Antibody design against a CdiI immunity protein

The target is the CdiI immunity protein domain-containing protein from Paludifilum halophilum.

Target sequence: MCDQEKIKDEMFDFLASEFHQDIESPEEALQELIRESDYIVLDNTLKFIKKFLELKISQEEKSEFIKEHACIYFPAIGMTPLEWLKKIATDLEQSVKVKKAEEKGR

Starting antibody Fv, with VH and VL each numbered sequentially: VH: EVQLVESGGGLVQPGGSLRLSCAASGFDVRKYDMHWVRQAPGKGLEWVGLIRPYKGKIIYDPKFQDRATISADNSKNTAYLQMNSLRAEDTAVYYCARNYNKLLAYWGQGTLVTVSS VL: DIQMTQSPSSLSASVGDRVTITCRASRDINNKLNWYQQKPGKAPKVLIYYAEFLEEGVPSRFSGSGSGTDYTLTISSLQPEDFATYYCLQDYSYPWTFGQGTKVEIK

Co-folded model of the target and the binder:
């Protein structure tokens, strides 16, 4: 399997698993992921999101992939699919930092 | 090209059973929600249920749950609707549909089930 | 279950008319309402999603509005190809439920 297809498969699993048709909202789905995961899981998630964002395919292709597989009405949240995913990556990066700090204080 | 083809409809007696197929091409059924929707002659659309293969999840309208089984066979790229204990009111065209986001964007042509003695 | 009630059940109209179809949910569905068009012998086709957004390729004479429990589909100037049955669908909670449909017929 080429690296691009492996990255897309991992991204599909993330979007379809966490942002499926019966989530209450995209924000609540993200908070549940953060709440239920340790920082190692979140950091691994962040890593493959970054690999997807770095793929050498057009921004339009990335955006369409997200739109097709995340059950989010993007106009309703005021973001493009790509803007949303970049925000997710930022939120995950911050959550990893917070959870790591909590582990060190133990 | 995304295509969905339903089959397995036909005439069946009350109390009988029928297994409908939705053969997919142009996409992998494992990666999408597959819905079943029916329409009685001259009547409106009625959602039956869905299968979410990538989560192993199946959701039914409760009024069908005790006599319907939705499944998928990934090796055949096909979704199924099994209906048991059929009644005259189950006479309908049965559609399968694939999601695009939350939308039922791709539909088959439908297959007619007639329940008649 | 969320009950969806469409009005009217049918209407007769002429080419060029403004047509308005309403859909009422039995409880607040937070704009999670879609509109479908169905022509005889064909599968339904998406027109409007999330109450107001036009699906790609759908003519701009179609528009959707509403919030809470009350939603409206408007065709600003009816064309010959718009004679069809229209359904609302709520995707707020399972089971997903359609309205009973509105048949738009030639006058």

Every structure here is a model, and each gain, loss or tie is computed rather than measured.

1. Q: How does VL Y50H, in CDR-L2, compare with the starting design, which is the first reference? A: It ranks about the same, so the reference stays. Histidine lies against target Y73 and A76 just as tyrosine does, and VH N101 gains a contact with target Y73. A smaller, more polar ring apparently covers this patch equally well.

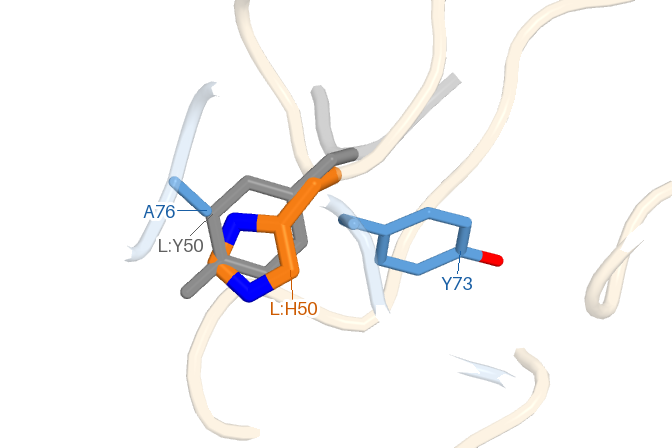
VL Y50H beside target Y73 and A76, with the old side chain gray, the new one orange and target residues blue. Only one of the repeated predictions is pictured each time, with dashes for its possible hydrogen bonds; the discussion ignores those that don't recur across predictions.

2. Q: What happens when VH Y100F removes a hydroxyl from CDR-H3? A: Predicted binding is essentially unchanged, and the change is not kept. Tyrosine hydrogen-bonds to target E64 and rests against target K67 and E68, while phenylalanine keeps only the contacts with K67 and E68. VH N101 also loses its bond to the target K67 backbone and meets target Y73. The ring seems to matter more than the hydroxyl.

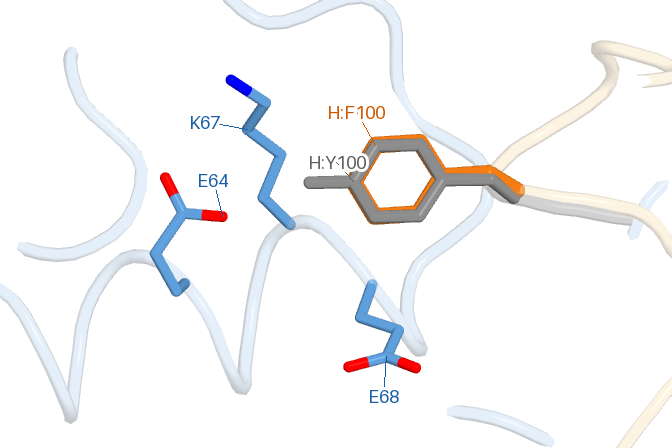
VH Y100F with target E64, K67 and E68.

3. Q: How does a candidate combining VH R98L in CDR-H3 with VL D91K in CDR-L3 fare? A: It ranks worse and is dropped. In the reference, VH R98 forms a salt bridge with target E68, and VL D91 hydrogen-bonds to target Y73. The candidate cannot be placed reliably, so its contacts are unknown. Leucine cannot form that bridge and lysine reverses the aspartate's charge, so either change could be responsible.

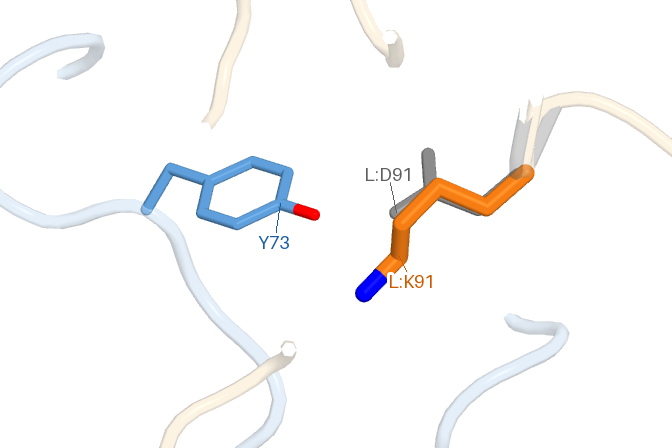
VL D91K near target Y73, with the candidate overlaid on the reference pose.

4. Q: What do VL Y49V, in the framework, and VL F53L, in CDR-L2, do together? A: The candidate is predicted to bind better and becomes the reference. Valine keeps tyrosine's contact with target Y73, while leucine keeps phenylalanine's contacts with target P75 and A76 and also reaches Y73. VL E55 gains a hydrogen bond to that same tyrosine. VH N101 now touches it too, but loses contact with target C71 and its bonds to the target K67 and A70 backbone. Smaller nonpolar side chains may let target Y73 settle against VL, though neither change can be credited alone.

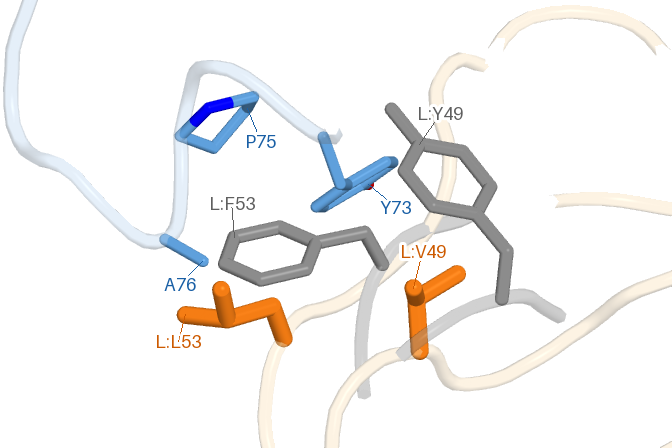
VL Y49V and F53L with target Y73, P75 and A76.

5. Q: How does VH Y100K compare with this reference? A: It ranks worse, and tyrosine stays. No dependable pose shows what replaces the contacts with target E64, K67 and E68. A positive charge might seem suited to the glutamates, but since phenylalanine is tolerated and lysine is not, this helical surface probably favors a ring lying along its side chains.

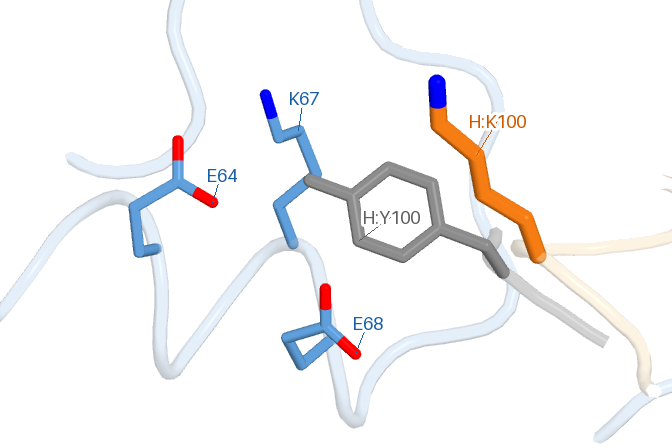
VH Y100K with target E64, K67 and E68.

6. Q: What follows from pairing VH K55D, in CDR-H2, with VL V49L? A: The pair is predicted to bind far worse and is discarded. In the reference, VH K55 only grazes target S17, and VL V49 sits against target Y73. The candidate's placement is uncertain, so contacts cannot show whether the charge reversal, the longer leucine or both are at fault.

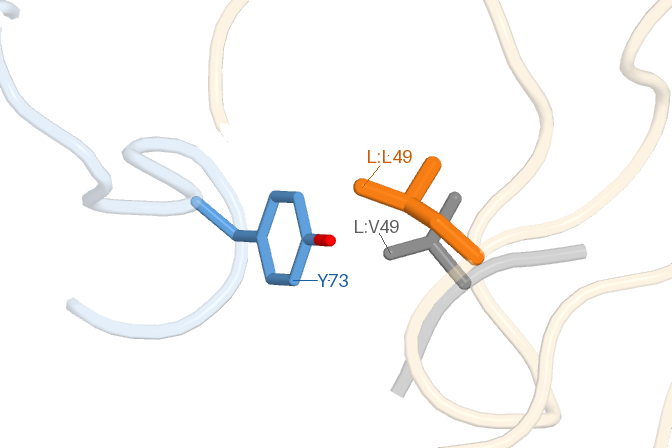
VL V49L beside target Y73.

7. Q: What is the effect of VL L54I in CDR-L2 together with VL Y92W in CDR-L3? A: The candidate ranks worse, and neither change is kept. VL L54 only brushes target Y73, and VL Y92 has no consistent contact with the target. With no reliable model of the new complex, the contacts do not explain the loss.

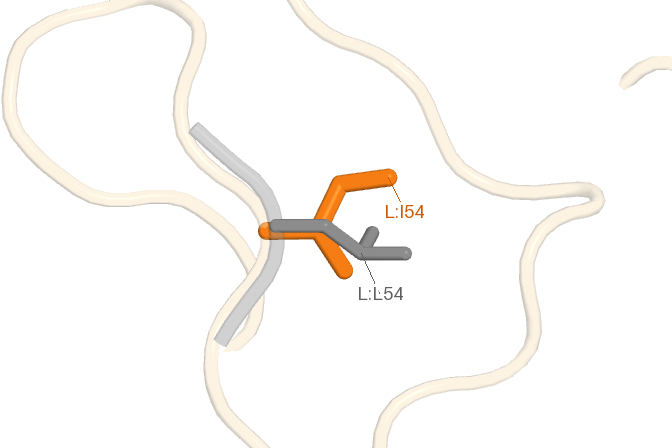
VL L54I, with no target residue near enough to draw.

8. Q: Where does VH Y54E, in CDR-H2, rank when combined with VL L54I? A: It ranks far worse, so the reference stands. VH Y54 covers target F12 and A16, whereas VL L54 is marginal to the interface, and the new pose is unresolved. A charged glutamate plausibly suits that nonpolar patch poorly, but VL L54I, also present in the previous candidate, may share the blame.

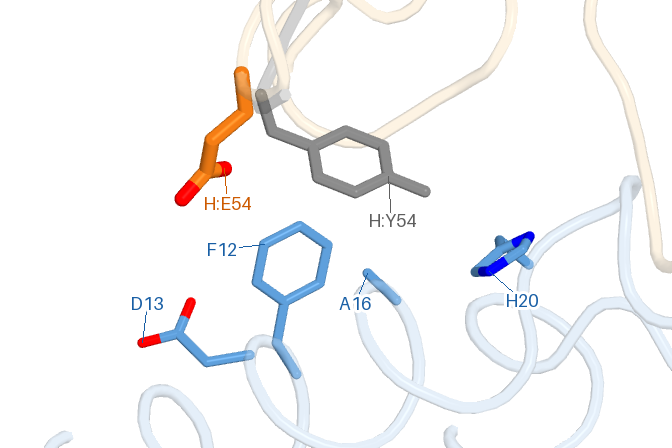
VH Y54E with target F12, D13, A16 and H20.

9. Q: What does VL V49Q do on its own? A: It is predicted to bind far worse, and valine is retained. Valine rests against target Y73, while the glutamine candidate yields no trustworthy pose. The loss belongs to this position alone, suggesting that a flexible polar amide is a poor partner for the target's ring here.

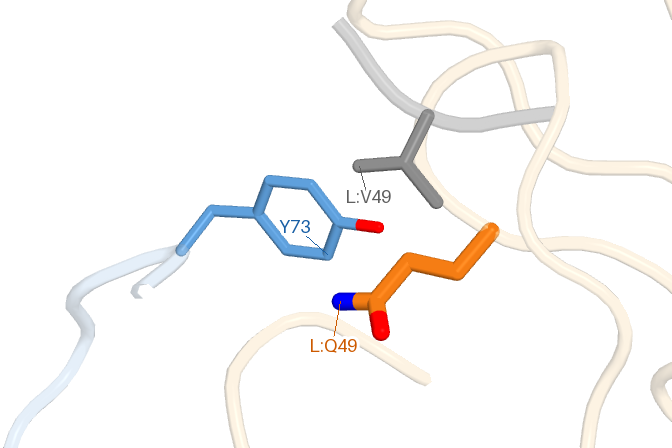
VL V49Q beside target Y73.

10. Q: How does VH N101Q, which lengthens a CDR-H3 amide by one carbon, fare? A: It ranks far better and becomes the reference, joining VL Y49V and F53L. Asparagine touches target I72 and Y73, whereas glutamine lies against target K67 and forms a backbone-to-backbone hydrogen bond with it. Because that bond uses no side-chain atoms, the extra length may help indirectly, by changing how the loop sits against the helix.

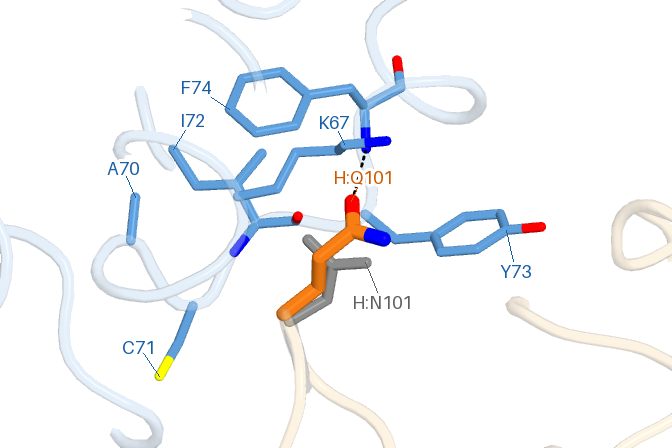
VH N101Q with target K67, A70, C71, I72, Y73 and F74.

11. Q: What comes of VH Y32H, in CDR-H1? A: The candidate is predicted to bind better and is carried forward as the reference. Tyrosine hydrogen-bonds to target E68 and leans on both E68 and target H69. Histidine keeps only the contact with E68, without the bond. A compact polar ring may fit more easily here, but the contacts alone do not account for the gain.

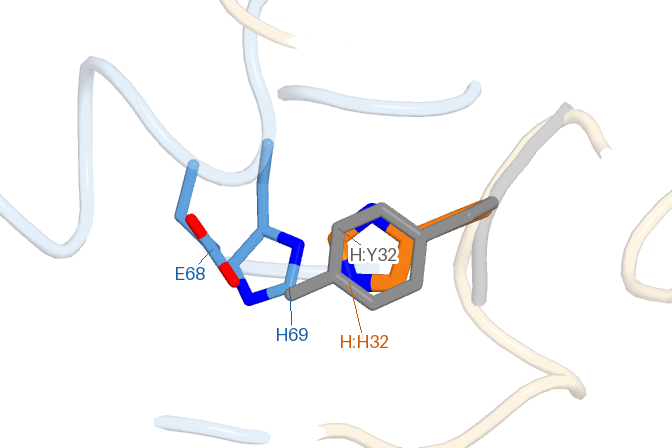
VH Y32H with target E68 and H69.

12. Q: How do VL V49I and, in CDR-L3, VL Y94F perform together? A: They rank worse and are set aside. Isoleucine still meets target Y73, and phenylalanine still meets target D22 but loses tyrosine's hydrogen bond to it. New contacts from VH D33 and H35 to target Q21, and from VH K55 to target S17, do not compensate. The missing hydroxyl, the added bulk at VL 49 or both could be the cause.

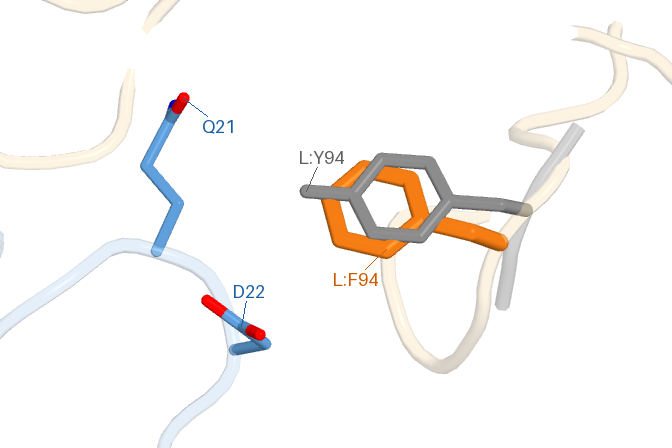
VL Y94F with target Q21 and D22.

13. Q: What happens with VH Y54I? A: It ranks about level with the reference, which keeps its tyrosine. Isoleucine covers target F12 and A16 as the ring does. This patch appears to accept nonpolar surface whether it is aromatic or aliphatic.

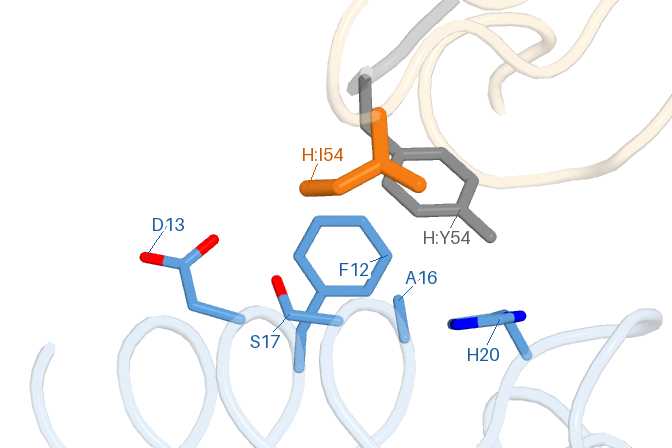
VH Y54I with target F12, D13, A16, S17 and H20.

14. Q: What results from combining VH K102F, in CDR-H3, with VL V49F? A: The candidate is predicted to bind far worse and is rejected. VH K102 touches target C71 and makes backbone-mediated hydrogen bonds with target Q21. Its replacement touches target Q21, C71 and Y73 without those bonds. VL F49 still meets target Y73, but VL L53 and E55 lose their hold on it. Crowding around that tyrosine is a plausible cause, and either new ring could contribute.

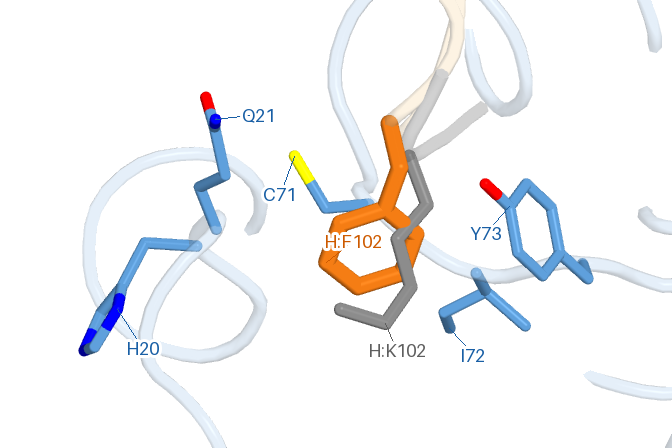
VH K102F with target H20, Q21, C71, I72 and Y73.

15. Q: How does VH K102Q alone compare? A: Predicted binding is about the same, and lysine stays. Glutamine keeps the contact with target C71 but loses the hydrogen bonds with target Q21. Neither those bonds nor the positive charge seems essential, so their loss alone is unlikely to explain the previous candidate.

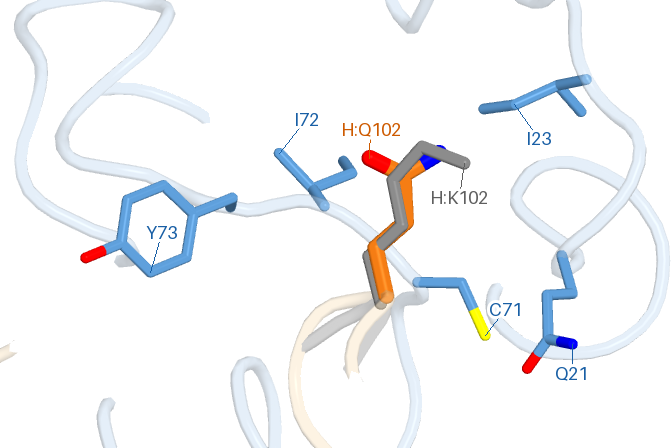
VH K102Q with target Q21, I23, C71, I72 and Y73.

16. Q: What is the effect of VH N99F, in CDR-H3? A: It ranks far worse and is not adopted. Asparagine scarcely reaches target Q21 and C71, while phenylalanine presses against both. VH D33 and H35 also gain contacts with target Q21, and VH Y54 bonds to target D13. However, VH Y100 loses its hydrogen bond to target E64 and its packing against target E64 and E68. The bulky ring may displace the loop, costing more than the new contacts return.

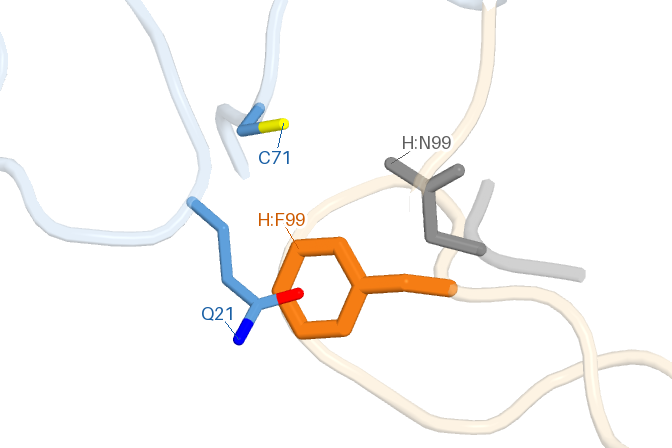
VH N99F with target Q21 and C71.

The best design overall is candidate 11, carrying VH Y32H and N101Q with VL Y49V and F53L. It ranks far better than the start, and its interface is modelled with confidence.

Final sequences: VH: EVQLVESGGGLVQPGGSLRLSCAASGFDVRKHDMHWVRQAPGKGLEWVGLIRPYKGKIIYDPKFQDRATISADNSKNTAYLQMNSLRAEDTAVYYCARNYQKLLAYWGQGTLVTVSS VL: DIQMTQSPSSLSASVGDRVTITCRASRDINNKLNWYQQKPGKAPKVLIVYAELLEEGVPSRFSGSGSGTDYTLTISSLQPEDFATYYCLQDYSYPWTFGQGTKVEIK

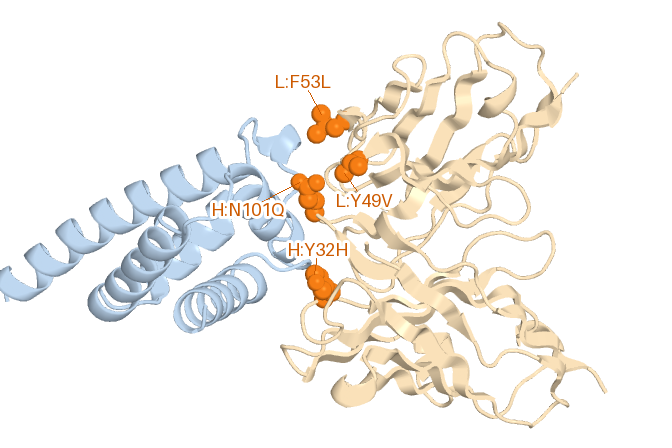
The final complex, with the target pale blue, the binder pale orange and side chains that differ from the start as orange spheres.

The predictions favor a binder that surrounds target Y73 with aliphatic side chains, VL V49 and L53 and VH L103, and offers it a hydrogen bond from VL E55. Valine is the best-supported choice at VL 49: glutamine ranks far worse, and leucine, isoleucine and phenylalanine each appear in losing pairs.

Along target E64 to E68, they favor a ring at VH 100, glutamine at VH 101 and histidine at VH 32, with the VH R98 salt bridge retained. Target F12 and A16 accept tyrosine or isoleucine at VH 54. Target D22 is met by the positive charges of VH R52 and K57, both untested, and by a hydrogen bond from VL Y94. VH 102 tolerates lysine or glutamine.

The predictions argue against lysine at VH 100 and a bulky ring at VH 99, and less certainly against glutamate at VH 54 or added aromatic bulk around target Y73.